Q: The target is a putative bacterial pterin-4-alpha-carbinolamine dehydratase: MVGRRGQEGAMAADEDTIEPPHGWELTGDRLHRELEFADFTEAFAFMTRVAAEAERMDHHPDWSNSYNTVTIDLVSHDAGGLTSRDQALAEAINSLVDAPDDV

The starting binder is a nanobody, numbered sequentially along its chain: QVQLQESGGGLVQAGGSLRLSCAASGSIVSLYYPTWYRQAPGKQREWVATMNRGGGTYYASSVEGRFTLSRDNAKNTVYLQMNSLKPEDTAVYYCNLDDGKTIYWGQGTQVTVSS

Here is the predicted structure of the unmutated complex.
Amino acid sequence: MVGRRGQEGAMAADEDTIEPPHGWELTGDRLHRELEFADFTEAFAFMTRVAAEAERMDHHPDWSNSYNTVTIDLVSHDAGGLTSRDQALAEAINSLVDAPDDV
Amino acid sequence: QVQLQESGGGLVQAGGSLRLSCAASGSIVSLYYPTWYRQAPGKQREWVATMNRGGGTYYASSVEGRFTLSRDNAKNTVYLQMNSLKPEDTAVYYCNLDDGKTIYWGQGTQVTVSS
């Protein structure tokens, strides 16, 4: 048997996709990240700093907190998916993770 | 409908500067969240810079301090001033406009930085 005409449907990296910021994963139409802190106080202080950045950017996360865990999803509901606003906020959040004391 | 047209790309030596323009035309009410992306061959398109409605600017870490985003509302045009260019900045640069409901893309302008 000789099979010669295989299709070359191997998926190369999609050049039209947008690279997620470091530490974030693309889940459906959202950028997703989970963060764990030592306790509730630290988790809430972090959320307070994110809230300040969200207000400056005029873009806000879909997020929740359970004790020491903060779950963050970024999406632009008015656009029905990801926009540059989500990318910018994800980068601002990364900066807060790297420097939690300076807001 | 909205149309976006990038210009200002070209060939430049490392260390040089270019200024990209993105002119918006059509049924635009105002320029919301002007953004630049770029895509090098064989790579994913990556975010470069965004301006919010208040004029605040945000940059990818790879370009912060070298690139400056600005706008001229009278001309419906957004600019990306690119200084201290590196070969790694070589890419097609795309203008993106988000009016809060719809995302519009330009066709792109090539920037090539020679070493």

All structures and binding changes here are computed predictions, not laboratory measurements.

In the starting design, our reference for now, CDR1 residue Tyr33 hydrogen-bonds to the target's Asp58 backbone and lies against its Arg85. Suppose Tyr33→Pro were present. Would the predicted binding be poorer?

A: Yes, far poorer, and no reliable pose emerges. Proline has neither tyrosine's reach nor its hydroxyl, and it may also distort the loop.

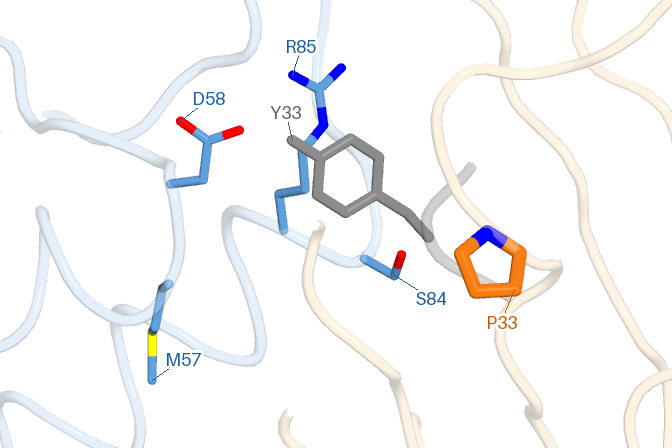
Tyr33→Pro overlaid on the reference pose near target Asp58 and Arg85, with the old side chain gray, the new one orange and target residues blue. Here and below, any dashes link polar atoms that lie close in one sampled model; the text goes by what most predictions agree on, which may be fewer bonds.

Q: Do Tyr33→Asn and Asp98→Tyr reduce the binder's predicted hold? Asp98, in CDR3, hydrogen-bonds to the target's Thr83 and forms a salt bridge with its Arg85.

A: Yes, sharply, leaving the binder's placement uncertain. Losing either the ring or the charge could be responsible.

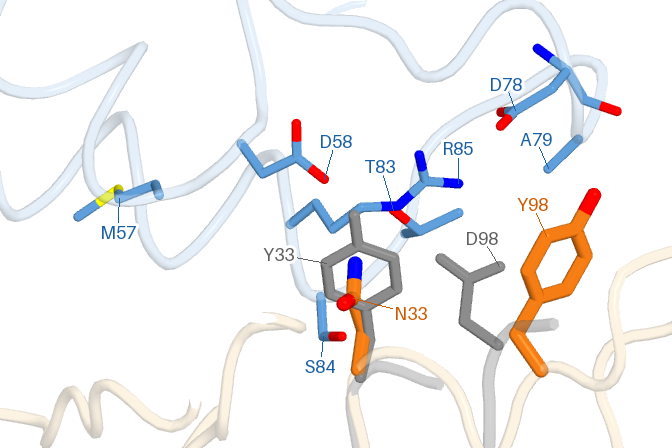
Tyr33→Asn and Asp98→Tyr overlaid near target Asp58, Thr83 and Arg85.

Q: Take Thr35→Leu, Arg53→Asn, Tyr58→Met and Asp98→Tyr. Thr35 hydrogen-bonds to target Ser84, while in CDR2 Arg53 pairs with target Asp58 and Tyr58 rests on target Met57. Is the set expected to enhance or reduce affinity?

A: It is expected to reduce it greatly, with no dependable pose. Both salt bridges and two hydrogen bonds lose their side chains at once, so no single cause stands out.

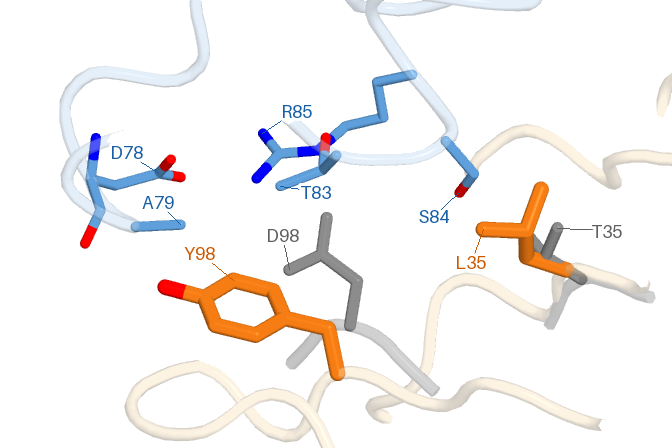
Asp98→Tyr and Thr35→Leu overlaid near target Thr83, Ser84 and Arg85.

Q: Suppose Thr35→Val and Asp98→Gly were present, at the positions bonding to target Ser84 and Thr83. Would the modelled binding be poorer?

A: Yes, much poorer, and the complex is unresolved. Valine keeps threonine's shape without its hydroxyl, and glycine has no side chain, so this polar patch probably loses its partners.

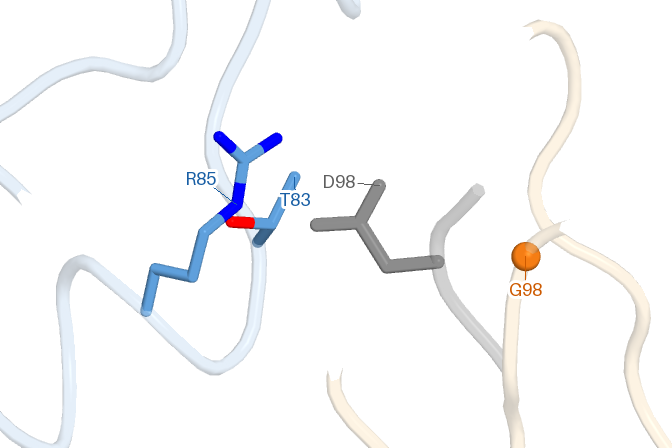
Asp98→Gly overlaid near target Thr83 and Arg85.

Q: Asn52, in CDR2, hydrogen-bonds to the target's Arg56 backbone. Does Asn52→Lys reduce the computed hold?

A: Yes, severely, with no convincing pose. Lysine may be too long here, and it brings positive charge near that arginine.

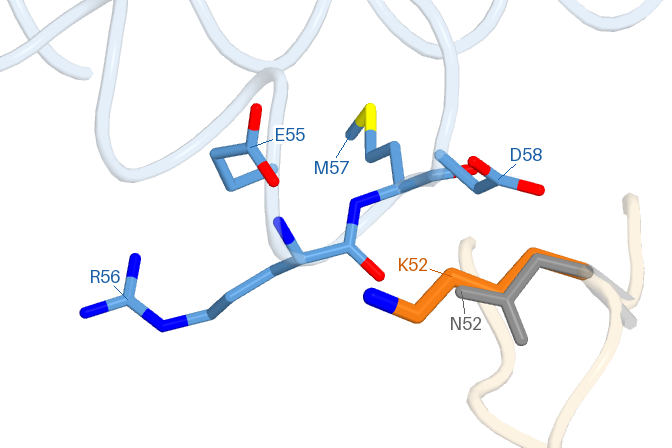
Asn52→Lys overlaid near target Arg56 and Met57.

Q: In CDR3, Gly100 and Lys101 graze the target's Asp78 and Ala79, and Gly100 also its Arg85. Are Gly100→Ala and Lys101→Pro expected to enhance or reduce affinity?

A: They are expected to enhance it, and this variant becomes the reference. Ala100 settles against target Asp78 and Ala79, Pro101 still only grazes them, and binder Tyr58 gains contact with target Ala88. Both mutations restrict the backbone, which may steady the loop.

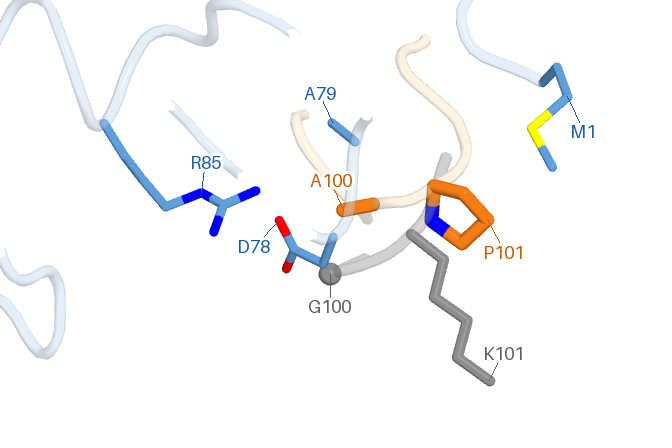
Gly100→Ala and Lys101→Pro beside target Asp78, Ala79 and Arg85.

Q: Thr50, in CDR2, brushes target Ser84 and Ala88, and Ile103, in CDR3, brushes target Arg4 and Thr83. Suppose Thr50→Ser and Ile103→Val were present. Would the predicted binding be poorer?

A: Yes, far poorer, with no trustworthy pose. Each residue loses just one carbon, and such faint contacts do not explain the drop.

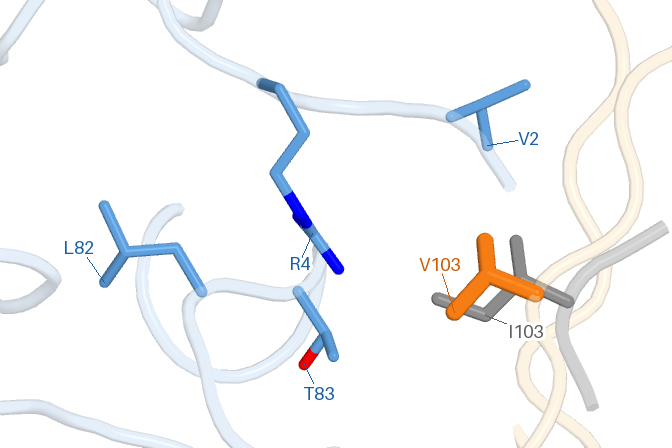
Ile103→Val beside target Arg4 and Thr83.

Q: Do Tyr33→Asn, Thr35→Asn, Tyr58→Val and Pro101→Gln reduce the modelled hold? The old residues meet the target at Arg85, at Ser84, at Met57 and Ala88, and lightly at Asp78 and Ala79, respectively.

A: Yes, the modelled hold is reduced, and the pose moves. Asn35 keeps the bond to target Ser84, but Asn33 hardly reaches Arg85, Val58 loses Met57 and Gln101 has no lasting contact. Binder Asp98 also lets go of target Thr83. Shrinking two aromatic side chains plausibly contributes.

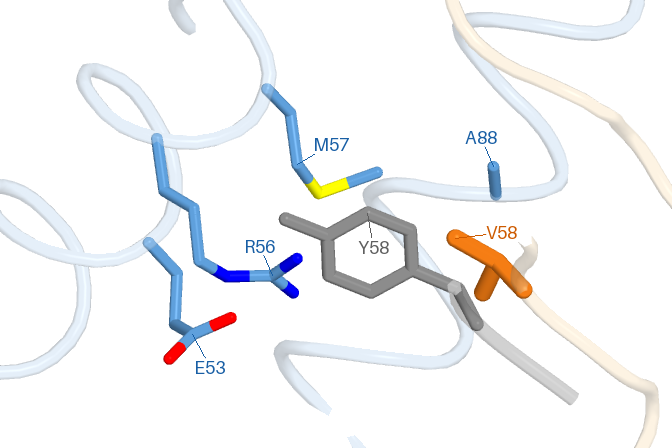
Tyr58→Val beside target Met57 and Ala88.

Q: Next come Tyr33→His, Thr35→Tyr, Tyr58→Val and Ile103→Phe, the last at the position brushing target Arg4 and Thr83. Is their expected effect on affinity enhancing or reducing?

A: Strongly reducing, by prediction, and the pose is uncertain. A large ring at 35 might crowd target Ser84, though any of the four could matter.

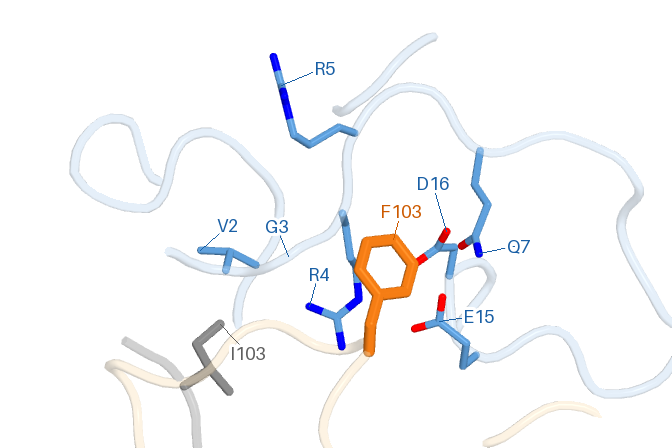
Ile103→Phe overlaid near target Arg4, Arg5 and Gln7.

Q: Suppose Asn52→Thr were present, replacing the side chain bonded to the target's Arg56 backbone. Would the predicted binding be poorer?

A: No, better, and this is the new reference. Thr52 gives up that hydrogen bond and nestles against target Met57. A compact side chain with a methyl group seems to suit the greasy methionine, where lysine did not fit.

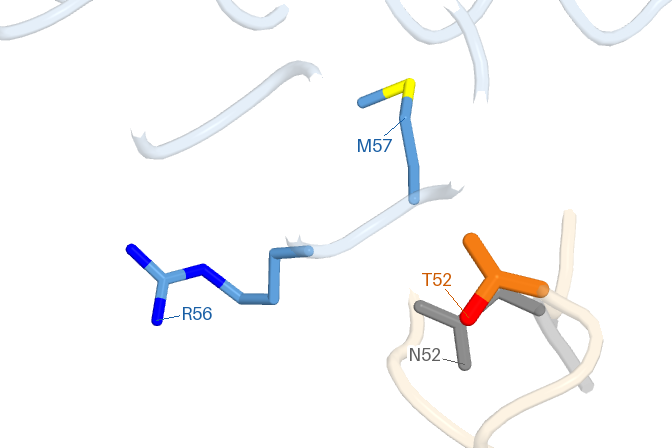
Asn52→Thr beside target Arg56 and Met57.

Q: In CDR3, Asn96 just reaches target Ser84, and Ala100 sits against target Asp78 and Ala79. Do Asn96→Trp and Ala100→Leu reduce the computed hold?

A: Yes, greatly, and no clear pose forms. Both add considerable bulk where there may be little room.

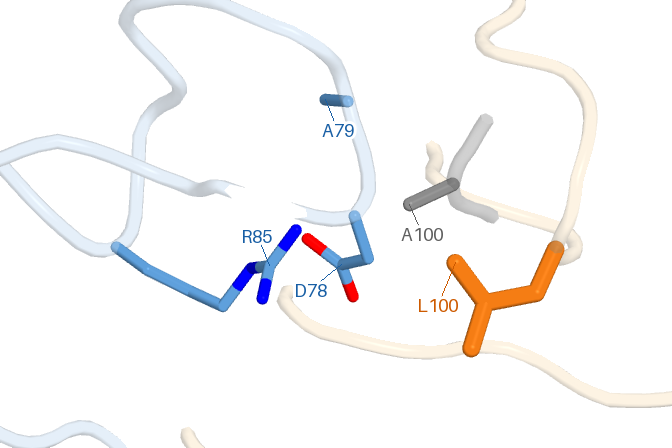
Ala100→Leu overlaid near target Asp78, Ala79 and Arg85.

Q: Tyr33 now bonds to the backbone of target Met57 and Asp58 while lying against Arg85. Thr102, in CDR3, has no persistent contact. Are Tyr33→Gln and Thr102→Glu expected to enhance or reduce affinity?

A: They are expected to reduce it. Gln33 still meets target Arg85 but makes neither backbone bond, Glu102 finds no partner, and binder Tyr37 loses its packing against target Ser84. The missing bonds are a likely cause, though the added charge could contribute.

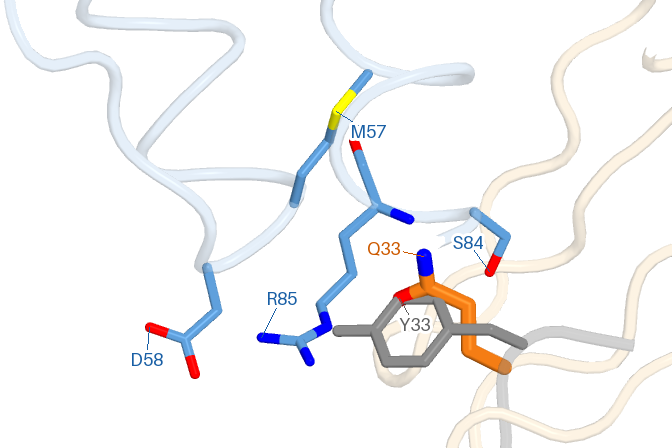
Tyr33→Gln beside target Met57, Asp58 and Arg85.

Q: Suppose Asp98→Gln and Tyr104→Asn were present. Asp98 engages target Thr83 and Arg85, while Tyr104, in CDR3, skims target Gln7. Would the modelled binding be poorer?

A: Yes, much poorer, without a dependable pose. Glutamine is polar but longer and uncharged, so it may be unable to stand in for aspartate. The lost ring at 104 could also count.

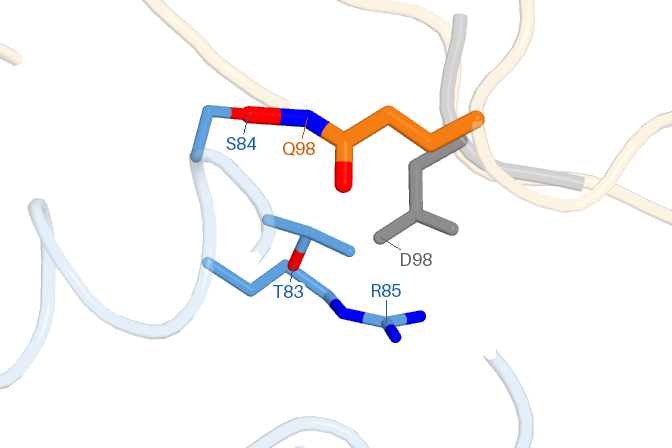
Asp98→Gln beside target Thr83, Ser84 and Arg85.

Q: Does Tyr104→Trp alone, at that light contact with target Gln7, reduce the predicted hold?

A: No, the predicted hold is about the same, and the reference stays. Trp104 makes no lasting target contact, suggesting that the light touch contributes little in this pose.

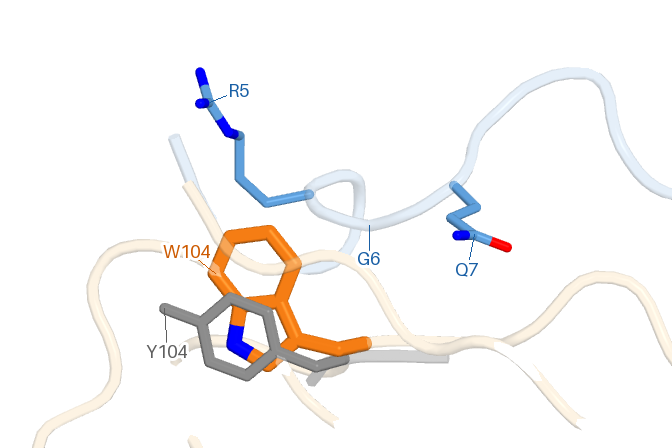
Tyr104→Trp near target Gly6 and Gln7.

Q: Binder Tyr58 now hydrogen-bonds to the target's Glu53 and rests on its Met57 and Ala92. Are Tyr58→Arg and Tyr104→Thr expected to enhance or reduce affinity?

A: They are expected to reduce it steeply, with the placement unresolved. Arginine could in principle pair with the glutamate, but it may cover the nonpolar surface less well than a ring. The effect at 104 cannot be separated out.

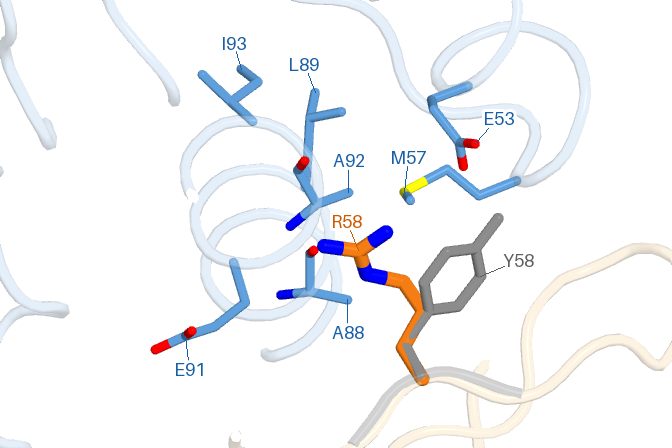
Tyr58→Arg overlaid near target Glu53, Met57 and Ala92.

Q: Suppose Ile28→Pro, Tyr58→Trp, Ala100→Gly and Thr102→Tyr were present. Ile28, in CDR1, and Thr102 lack steady contacts, Tyr58 meets target Glu53, Met57 and Ala92, and Ala100 meets target Asp78 and Ala79. Would the predicted binding be poorer?

A: No, better, so all four enter the reference. Trp58 keeps a hydrogen bond to target Glu53 and lies across Arg56 and Met57. Pro28 stays clear of the target, while Gly100 and Tyr102 only skim its Ala79 and Gln7, respectively.

The pose shifts. Binder Tyr37 and Asn96 now bond to target Ser84 in place of Thr35. Binder Arg53 and Asp98 lose their salt bridges, and Arg53 ends up near the like-charged target Arg85. Tryptophan's broad ring and hydrogen-bond donor may help, but no mutation can be credited alone.

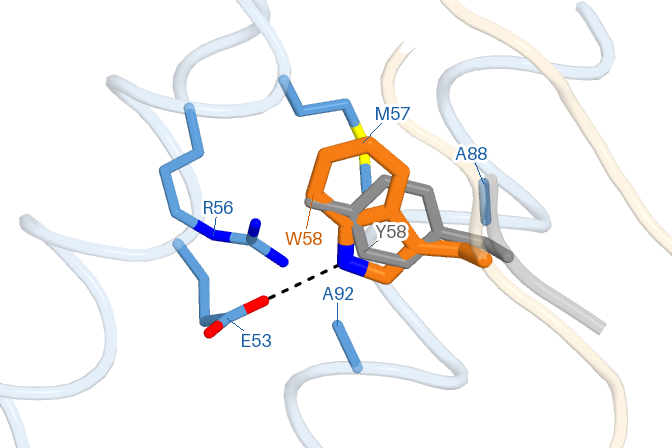
Tyr58→Trp beside target Glu53, Arg56 and Met57.

Q: Ile103 now only grazes target Ala10. Does Ile103→Tyr reduce the computed hold?

A: Yes, sharply. Tyr103 lies against target Arg5 and forms a backbone-to-backbone bond with it, and binder Thr35 regains its bond to target Ser84. However, binder Tyr33 loses both backbone bonds and Tyr37 loses its bond to Ser84. The new contact at the edge seems to cost more central ones.

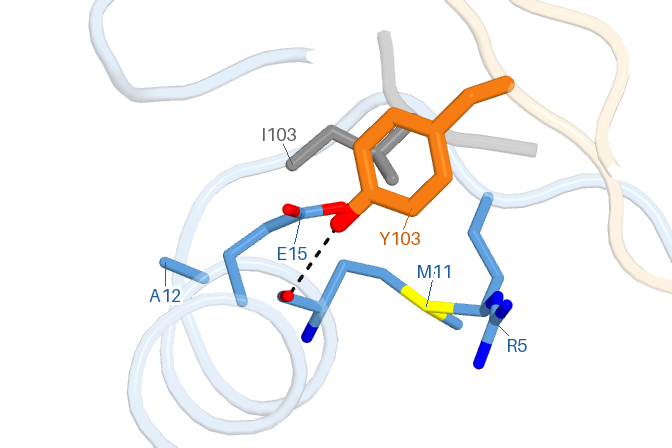
Ile103→Tyr beside target Arg5, Met11 and Ala12.

Q: Take Asp98→Gly, Asp99→Ile, Tyr102→Leu and Tyr104→Phe, all in CDR3. On the target, Asp98 now bonds to Ser84 and rests on Thr83, Asp99 lies against Arg85, Tyr102 skims Gln7, and Tyr104 covers Gly6 and Gln7. Is affinity expected to be enhanced or reduced?

A: It is expected to be heavily reduced, with no reliable pose. Removing two acidic side chains near target Ser84 and Arg85 is a plausible cause.

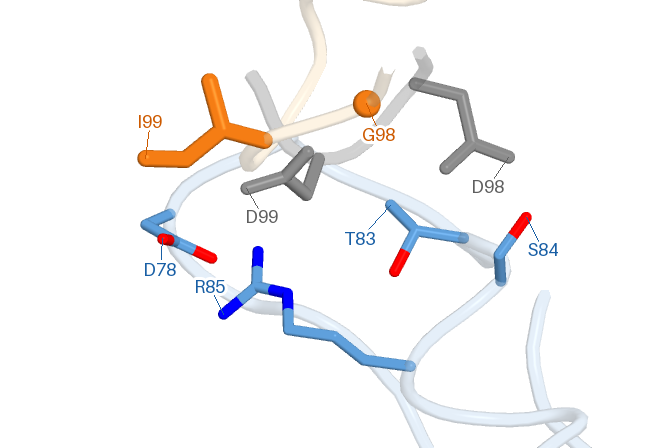
Asp99→Ile and Asp98→Gly overlaid near target Thr83, Ser84 and Arg85.

Q: Thr52 rests on target Met57. Suppose Thr52→Ile were present. Would the predicted binding be poorer?

A: Yes, far poorer. Ile52 still meets Met57, but the pose moves. Binder Tyr33 loses both backbone bonds and Tyr37 its packing on target Ser84, although Thr35 bonds to that serine again. With lysine also faring badly, the site appears to want something small, and threonine's hydroxyl may matter too.

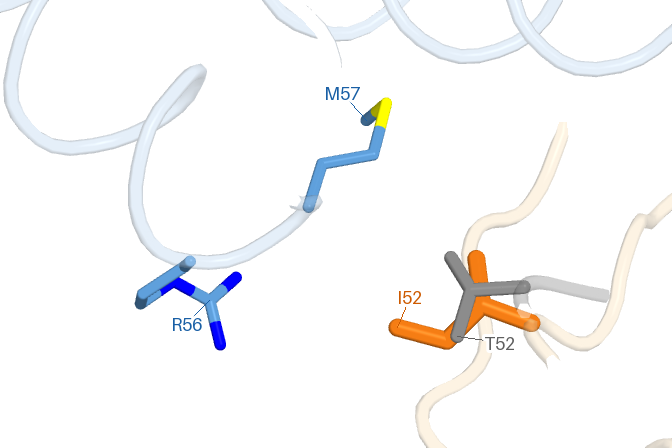
Thr52→Ile beside target Arg56 and Met57.

Q: Which design is best overall?

A: The current reference, carrying Ile28→Pro, Asn52→Thr, Tyr58→Trp, Lys101→Pro and Thr102→Tyr, with position 100 back to glycine. It is predicted to bind far better than the start, through a confidently modelled interface. Its sequence is: QVQLQESGGGLVQAGGSLRLSCAASGSPVSLYYPTWYRQAPGKQREWVATMTRGGGTWYASSVEGRFTLSRDNAKNTVYLQMNSLKPEDTAVYYCNLDDGPYIYWGQGTQVTVSS

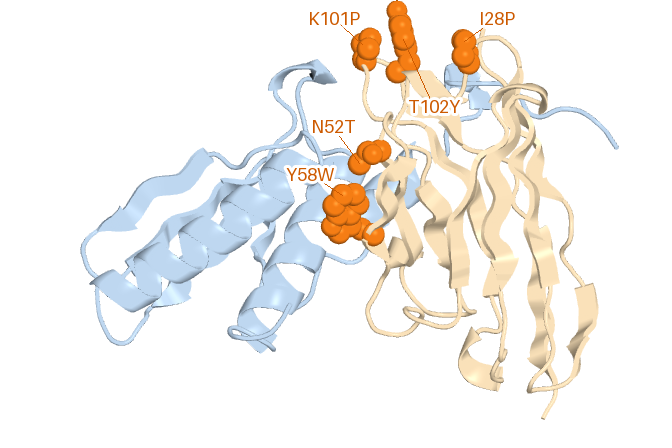
The final complex, with the target pale blue, the binder pale orange and side chains that differ from the start as orange spheres.

Q: What does this target want from a binder?

A: Around the target's Met57, the predictions favor three binder residues: tyrosine at 33 to reach the backbone and lie against Arg85, a compact threonine at 52, and a large aromatic at 58 that can hydrogen-bond to Glu53. Around its Ser84, they favor polar partners: Tyr37, Asn96 and Asp98, with Thr35 close by. Every variant replacing Asp98 fares far worse, though always alongside other mutations, and its salt bridge appears dispensable.

The framework also carries the modelled interface, although it is never varied. Binder Trp47 lies against target Gln87, Ala88 and Glu91, binder Tyr37, Arg45 and Trp105 gather around target Ile18, and Arg45 pairs backbones with target Glu19.

The predictions argue against larger side chains at 52, tyrosine at 103 and replacing Tyr33. Less certainly, they also discourage added bulk at 35, 96 and 100 and losing the ring at 58. A new contact seems worthwhile only if the bonds from Tyr33 to the target's backbone survive.